Side-chain preferences of a nanobody modelled against a plant leucine-rich repeat protein

The target is a rosid protein annotated as containing a plant-type leucine-rich repeat N-terminal domain, and the sequence used may be only one domain of it: MVTSSTLSNAGDALNKLHANLLDPYGVLQSWDPTLVNPCTWFHVTCNNDNSVIRVDLGNAALSGQLVPQLGQLKNLQYLELYGNNISGPIPSDIGNLTNLVSLDLYLNNFTGPIPDSLGRLTKLRFLYE

The starting binder is a nanobody (VHH) of 126 residues: QVQLVESGGGSVQAGGSLRLSCAASGNTSSIRTMGWFRQAPGKEREGVAALAIRFGKTYYADSVKGRFTVSLDNAKNTVYLQMNSLKPEDTALYYCAADRRSILAGDILPEDYAYWGQGTQVTVSA

Computed backbone of the complex, before any changes:
């Protein structure tokens, strides 16, 4: 059962991401900060317990930088960000996503090293960078 | 793109050793995982060993653990498979494979790899 704090944390984390990205085509326009439940947002997929398990933003012409708050998406399994213009470092907080199976950051402008914290991700099957 | 060329195959008696080499050329800086697969006559291609380069992690099929070692020479863009204590059931065509993703799962599945060599034959006689 997904608690109110779990839904609130996922929505808050994704709103922080949205605020830190430039979105010229409005791919994130359904990401409404007044909604408690982000499971209705386009590009966000939840399981039957209303936990966010996927964020799919491939080829979306997004720029700007990722945020540490992504590490709050405790149930996230798939983070697909390929084919954008996202810059800056890969946040070490992604190492908190203990259910992550696939991380696709390919074809972006990330800088700096792969965070050591990604070594904590025992379920991570694919890392594309 | 990426080209992979295996070498080092041959015939050896059971208990012997061989070292396979896989030389990578082309856009080798994009490679994140290299693996070894094998296919015996009448069987499906199976994973043998893999190396996730950026993480320094190695994976082995249960049937080869303790006998085979995968390693990489970055300067030569060459991955090796040291095969010790060879058994007749190790007889197969051995393939080198590579992928641009870091593949961190230990199941070593052929469908996860994008680039393949042509194979080198290993024959282990009783």
């Amino acid at each position: 059962m997904v608690t109110s704090s779990t839904l609130s944390n996922a929505g808050d984390a994704l709103n922080k991401l949205h605020a830190n990205l430039l979105d010229p085509y409005g791919v994130l326009q359904s990401w409404d900060p007044t909604l408690v439940n982000p499971c209705t947002w386009f590009h966000v997929t939840c399981n039957n317990d209303n936990s966010v398990i996927r964020v799919d933003l491939g080829n979306a012409a997004l720029s700007g930088q990722l945020v540490p708050q992504l590490g709050q998406l405790k149930n996230l399994q798939y983070l697909e960000l390929y084919g954008n213009n996202i810059s800056g470092p890969i946040p070490s907080d992604i190492g908190n996503l203990t259910n992550l199976v696939s991380l696709d950051l390919y074809l972006n402008n990330f800088t700096g090293p792969i965070p050591d914290s990604l070594g904590r991700l025992t379920k991570l099957r694919f890392l594309y960078e | 793109q990426v080209q992979l060329v295996e070498s080092g195959g041959g015939s050896v008696q059971a208990g012997g050793s061989l070292r396979l080499s896989c030389a990578a050329s082309g856009n080798t800086s994009s490679i994140r995982t290299m693996g070894w697969f094998r296919q015996a006559p009448g069987k499906e291609r199976e994973g043998v060993a893999a190396l996730a380069i950026r993480f320094g992690k190695t994976y082995y099929a249960d049937s080869v653990k303790g006998r085979f070692t995968v390693s990489l020479d970055n300067a030569k863009n060459t991955v090796y498979l040291q095969m010790n204590s060879l058994k007749p059931e190790d007889t197969a065509l051995y393939y080198c494979a590579a992928d641009r993703r870091s593949i961190l799962a230990g199941d070593i599945l052929p469908e996860d790899y994008a680039y393949w060599g042509q194979g080198t034959q290993v024959t282990v006689s009783a």

The site lies at the C-terminal end of the target sequence. It comprises a short strand (F126, L127 and Y128), the helical residues D116, L118 and G119, and the loop residues I114, P115, L124, R125 and E129. The nanobody approaches it with all three of its CDR loops.

All structures and effects on binding described here are computed predictions, not measurements. Residues are numbered sequentially along each chain, not by an antibody scheme. Each trial makes one mutation in the nanobody and is compared with the reference, meaning the best design so far.

(1) R to Y at position 101, in CDR3, makes the nanobody far less likely to bind, by the model. The arginine lies against the target's aromatic F126 and Y128, whereas the tyrosine variant yields no reliable complex. A long, flexible, cationic side chain may fit these rings in a way that another ring cannot, although there is no dependable structure to confirm it.

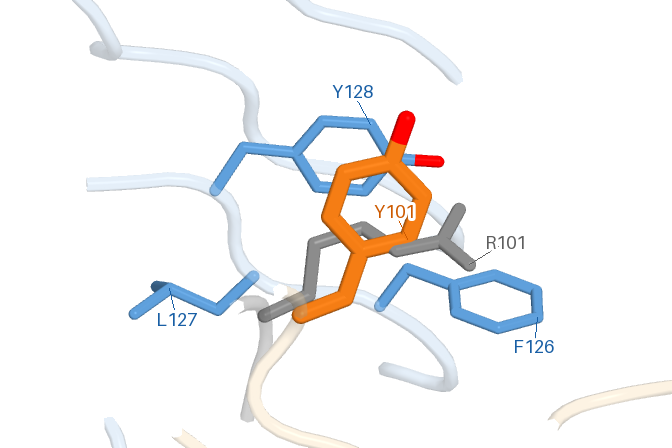
R to Y at position 101 near target F126, L127 and Y128, with the old side chain in gray, the new one in orange and the target's residues in blue. Only one of the repeated predictions is pictured each time, with dashes for its possible hydrogen bonds; only those that persist from model to model count as bonds in the text.

(2) With I to R at position 103, also in CDR3, the design scores about level with the reference and is not kept. The isoleucine rests on target F126, while the arginine lies along target R125, bringing two positive charges close together. The neighbouring binder residues shift too: L104 reaches target G119, and backbone hydrogen bonds from L104 and A105 to target L124 replace the one to R125. These new contacts may offset the repulsion and the lost packing.

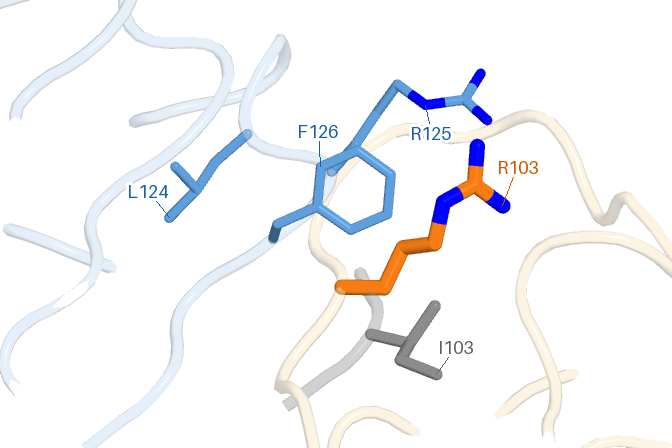
I to R at position 103, shown with target L124, R125 and F126.

(3) The calculation favors R to K at position 100, in CDR3, and this variant becomes the reference. The arginine's hydrogen bond to target Y106 disappears, and the lysine makes only light contact with target Y128. The positive charge is preserved on a slimmer side chain, which may be easier to accommodate, but the contacts alone do not account for the gain.

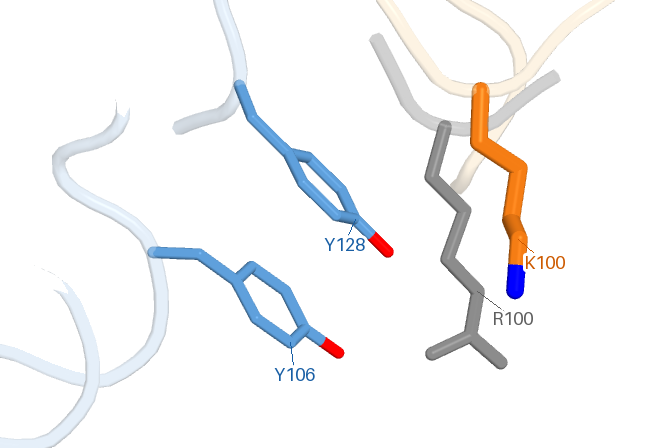
R to K at position 100, shown with target Y106 and Y128.

(4) I to L at position 103 scores below the reference and is discarded. Both isomers pack against target F126, so the contacts offer no explanation. Since arginine is tolerated here and leucine costs something, hydrophobicity alone is evidently a poor guide to this position.

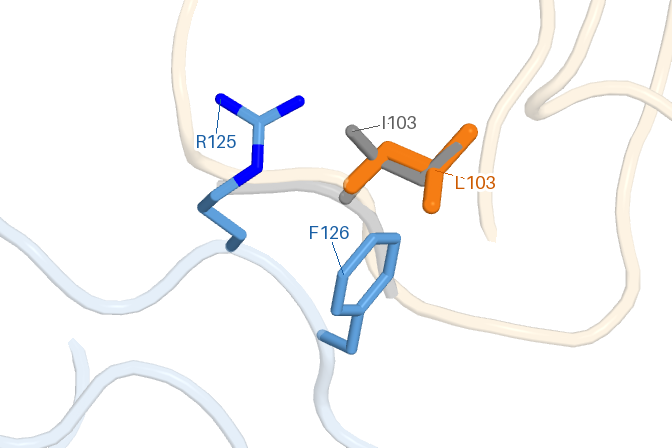
I to L at position 103, beside target R125 and F126.

(5) After L to M at position 104, in CDR3, the nanobody is more likely to bind, by the model, and the mutation is carried forward. Like the leucine, the methionine sits against target L124 and keeps a backbone hydrogen bond to target R125. With the partners unchanged, one plausible reading is that an unbranched, flexible side chain adapts better to this nonpolar surface.

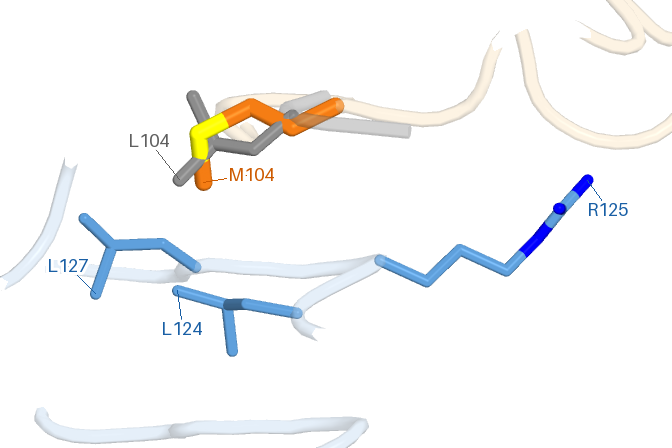
L to M at position 104, with target L124, R125 and L127.

(6) S to M at position 102, in CDR3, is disfavored by the calculation, so the serine stays. The backbone hydrogen bond to target L127 survives, but the packing against that residue is lost. Elsewhere, binder R54 exchanges its salt bridge to target E129 for one to D116 and a hydrogen bond to the backbone of I114. Binder F55 moves from L127 to D116, and binder R32 no longer packs against E129. The larger side chain appears to displace the neighbouring loops.

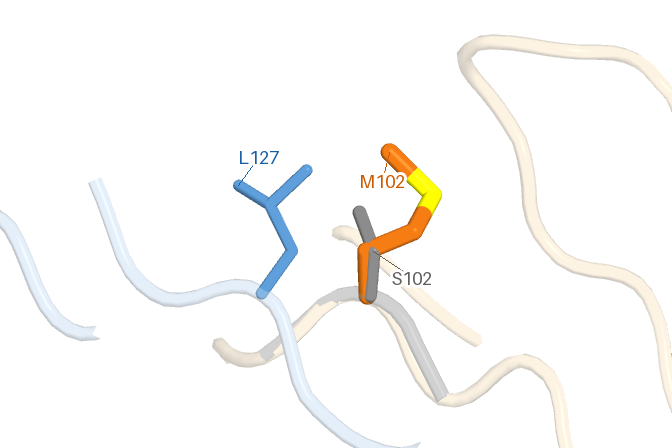
S to M at position 102, next to target L127.

(7) D to E at position 112, in CDR3, scores above the reference and replaces it. Either acid forms a salt bridge with target R125 and lies against target F126. The extra methylene of glutamate may let the carboxylate meet the arginine with less strain. The gain comes even though binder K100 loses its contact with target Y128.

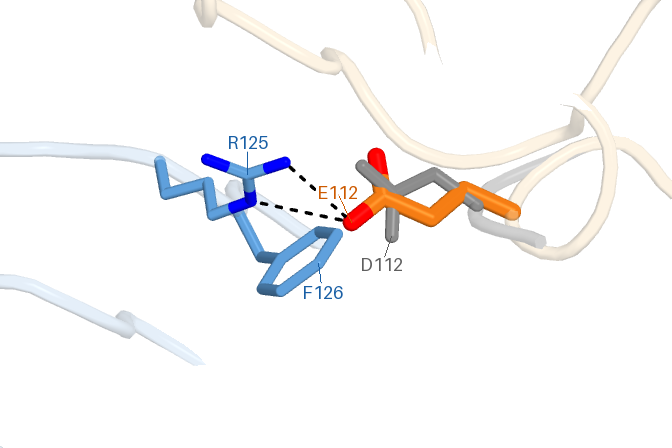
D to E at position 112, with target R125 and F126.

(8) The calculation strongly disfavors D to S at position 107, in CDR3, and the aspartate is retained. D107 provides the other salt bridge to target R125, and with serine the model cannot place the nanobody with confidence. A short, neutral hydroxyl group is a poor substitute for a carboxylate, and the result suggests that E112 alone is not enough to hold the arginine.

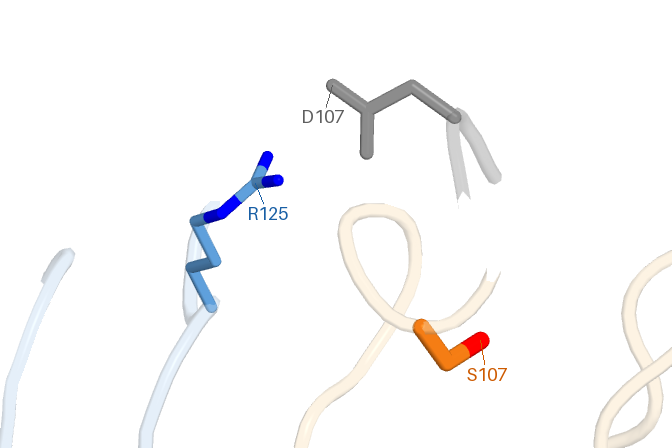
D to S at position 107 near target R125, with the variant superimposed on the earlier design's pose.

(9) A to D at position 105, in CDR3, scores far below the reference and is dropped. The alanine's methyl group rests against target R125, while the aspartate variant has no dependable binding mode. An acid near an arginine might seem attractive, but R125 already pairs with binder D107 and E112. A third carboxylate may repel those two or simply lack room.

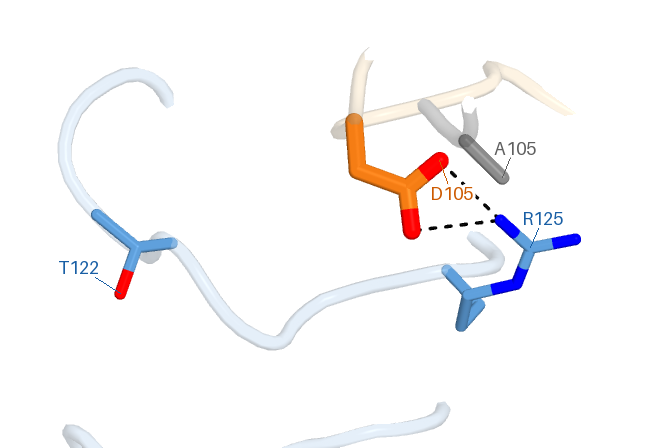
A to D at position 105, near target T122 and R125.

(10) With E to V at position 112, binding is much less likely, by the model, and the glutamate remains. The salt bridge to target R125 and the packing on F126 give way to a complex too uncertain to interpret. Valine is nonpolar, but it is short and cannot pair with a charge. Together with trials 7 and 8, this suggests that R125 needs an acidic partner at both 107 and 112.

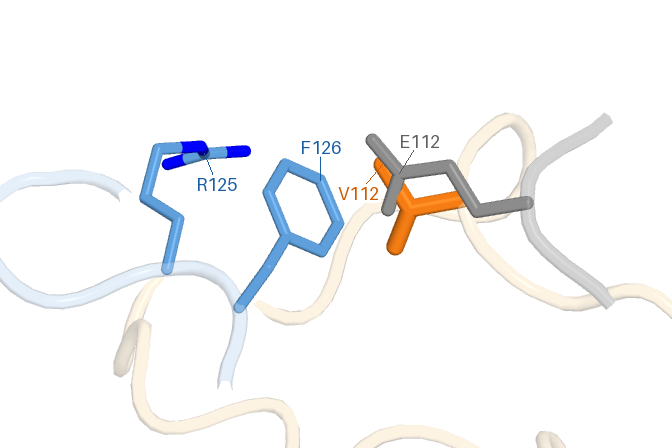
E to V at position 112, beside target R125 and F126.

(11) S to N at position 102 is heavily disfavored by the calculation and is not adopted. The asparagine keeps the backbone hydrogen bond to target L127, adds a second bond to that residue's backbone, packs against it and also hydrogen-bonds to target E129. These additions do not explain the decline, and they show that more contacts need not mean a better prediction. As with methionine, the difficulty may be the extra size.

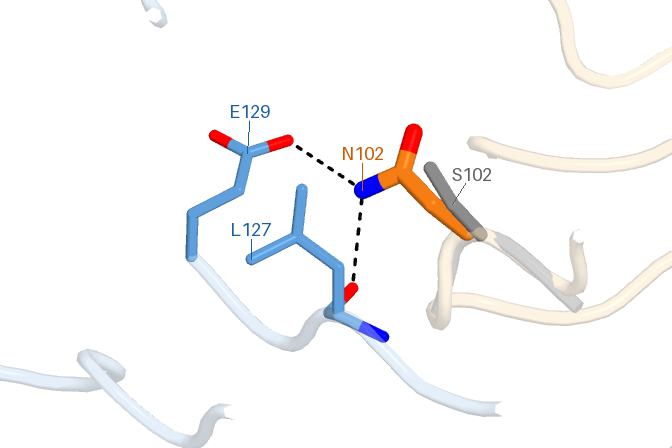
S to N at position 102, with target L127 and E129.

(12) A to L at position 105 leaves the nanobody less likely to bind, by the model, so the alanine is kept. The leucine still touches target R125 and also reaches L124, but binder R54 loses its packing against target I114. Both replacements tried here are larger than alanine and both fare worse, which points to limited space, with charge perhaps adding to the penalty for aspartate.

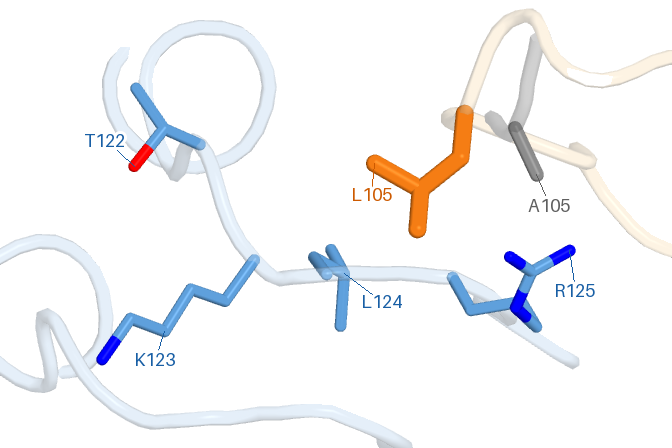
A to L at position 105, alongside target T122, K123, L124 and R125.

(13) R to L at position 54, in CDR2, is favored by the calculation and gives a new reference. The arginine packs against target I114 and forms a salt bridge with E129, and the leucine keeps only the first of these contacts. Binder K100 regains target Y128, while binder F55 loses target L127. A nonpolar side chain is a natural partner for I114, and the salt bridge may be dispensable because binder R32 also pairs with E129.

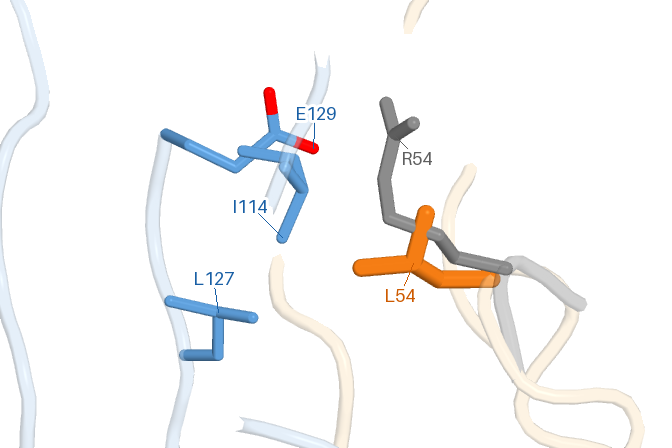
R to L at position 54, with target I114, L127 and E129.

(14) R to K at position 101 scores below the reference, and the arginine stays. The lysine still lies against target F126 and Y128, but binder K100 loses its contact with Y128. The flat guanidinium group of arginine probably suits aromatic rings better than the compact amine of lysine does. Keeping the charge and flexibility may be why the loss is milder than with tyrosine.

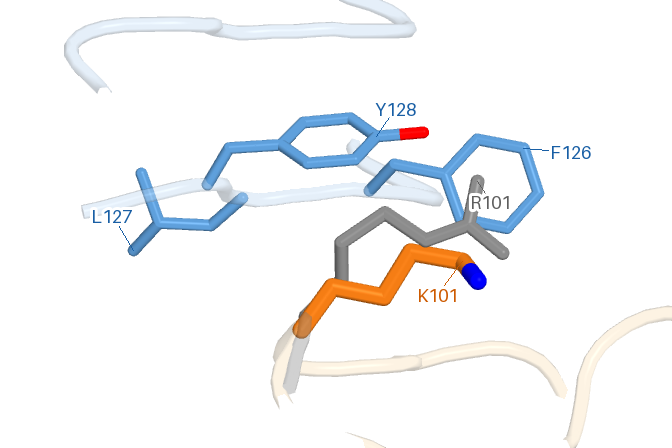
R to K at position 101, near target F126, L127 and Y128.

(15) The model finds binding far less likely with S to F at position 102, and the variant is set aside. The backbone hydrogen bond to target L127 persists, and the ring adds packing against target I114, L127 and E129. Methionine, asparagine and phenylalanine differ widely in chemistry, yet all fare worse than serine. The simplest inference is that only a small side chain lets this part of CDR3 sit comfortably against the target strand.

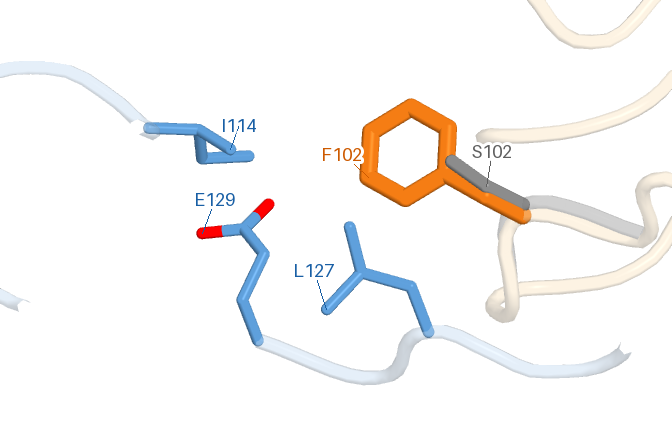
S to F at position 102, with target I114, L127 and E129.

(16) R to L at position 32, in CDR1, scores far below the reference and is not kept. The arginine forms a salt bridge with target E129, whereas the leucine merely grazes target L127. The same substitution is favorable at position 54, where leucine has I114 to rest on and R32 remains to pair with E129. Here it removes the remaining salt bridge to that glutamate and offers little in return, which probably explains the contrast.

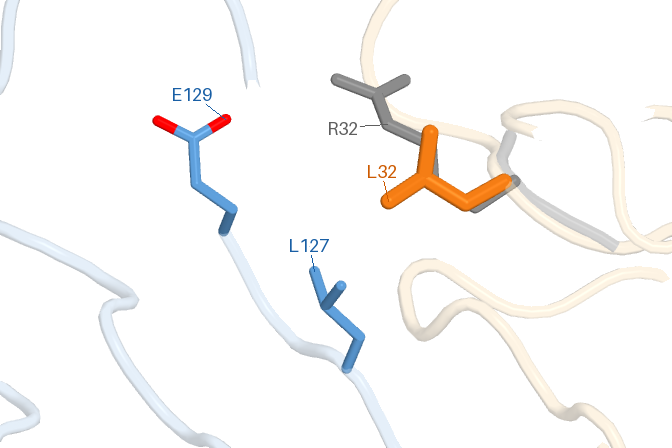
R to L at position 32, near target L127 and E129.

The best design overall is the one from trial 13. It combines R to L at position 54, R to K at position 100, L to M at position 104 and D to E at position 112. It scores far above the starting nanobody, and its interface is predicted with confidence.

Its sequence is: QVQLVESGGGSVQAGGSLRLSCAASGNTSSIRTMGWFRQAPGKEREGVAALAILFGKTYYADSVKGRFTVSLDNAKNTVYLQMNSLKPEDTALYYCAADKRSIMAGDILPEEYAYWGQGTQVTVSA

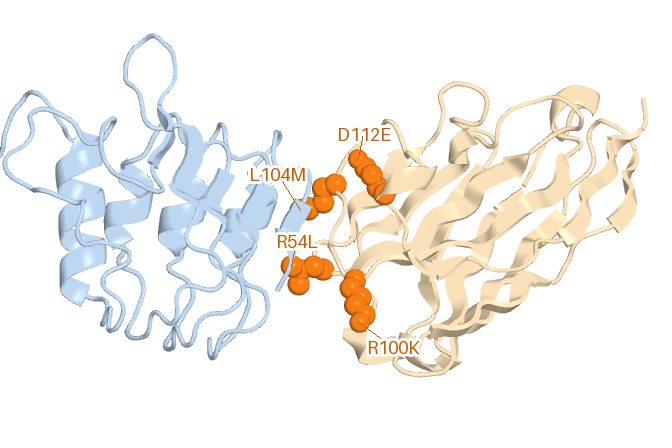
The final complex, with the target in pale blue, the binder in pale orange and the side chains that differ from the start as orange spheres.

Taken together, the predictions favor a binder whose CDR3 runs along the target's C-terminal strand, with backbone hydrogen bonds from position 102 to target L127 and from position 104 to target R125. They favor two acids facing R125, aspartate at 107 and glutamate rather than aspartate at 112, and an arginine at 32 to pair with target E129. Against the target's aromatic F126 and Y128, arginine is preferred at 101, with lysine beside it at 100. Isoleucine at 103 also meets F126, though arginine does about as well at that position. The nonpolar target residues L124 and I114 are best matched, among the variants tried, by methionine at 104 and leucine at 54. In the final model, binder F55 also packs against target L118 and G119, and binder K57 hydrogen-bonds to the backbone of G119, but neither position is tested.

The calculations disfavor removing either acid from around R125, leaving E129 without a positive partner, replacing the arginine at 101, and placing leucine at 103. They also disfavor enlarging the serine at 102 or the alanine at 105, even when the larger side chain makes more contacts.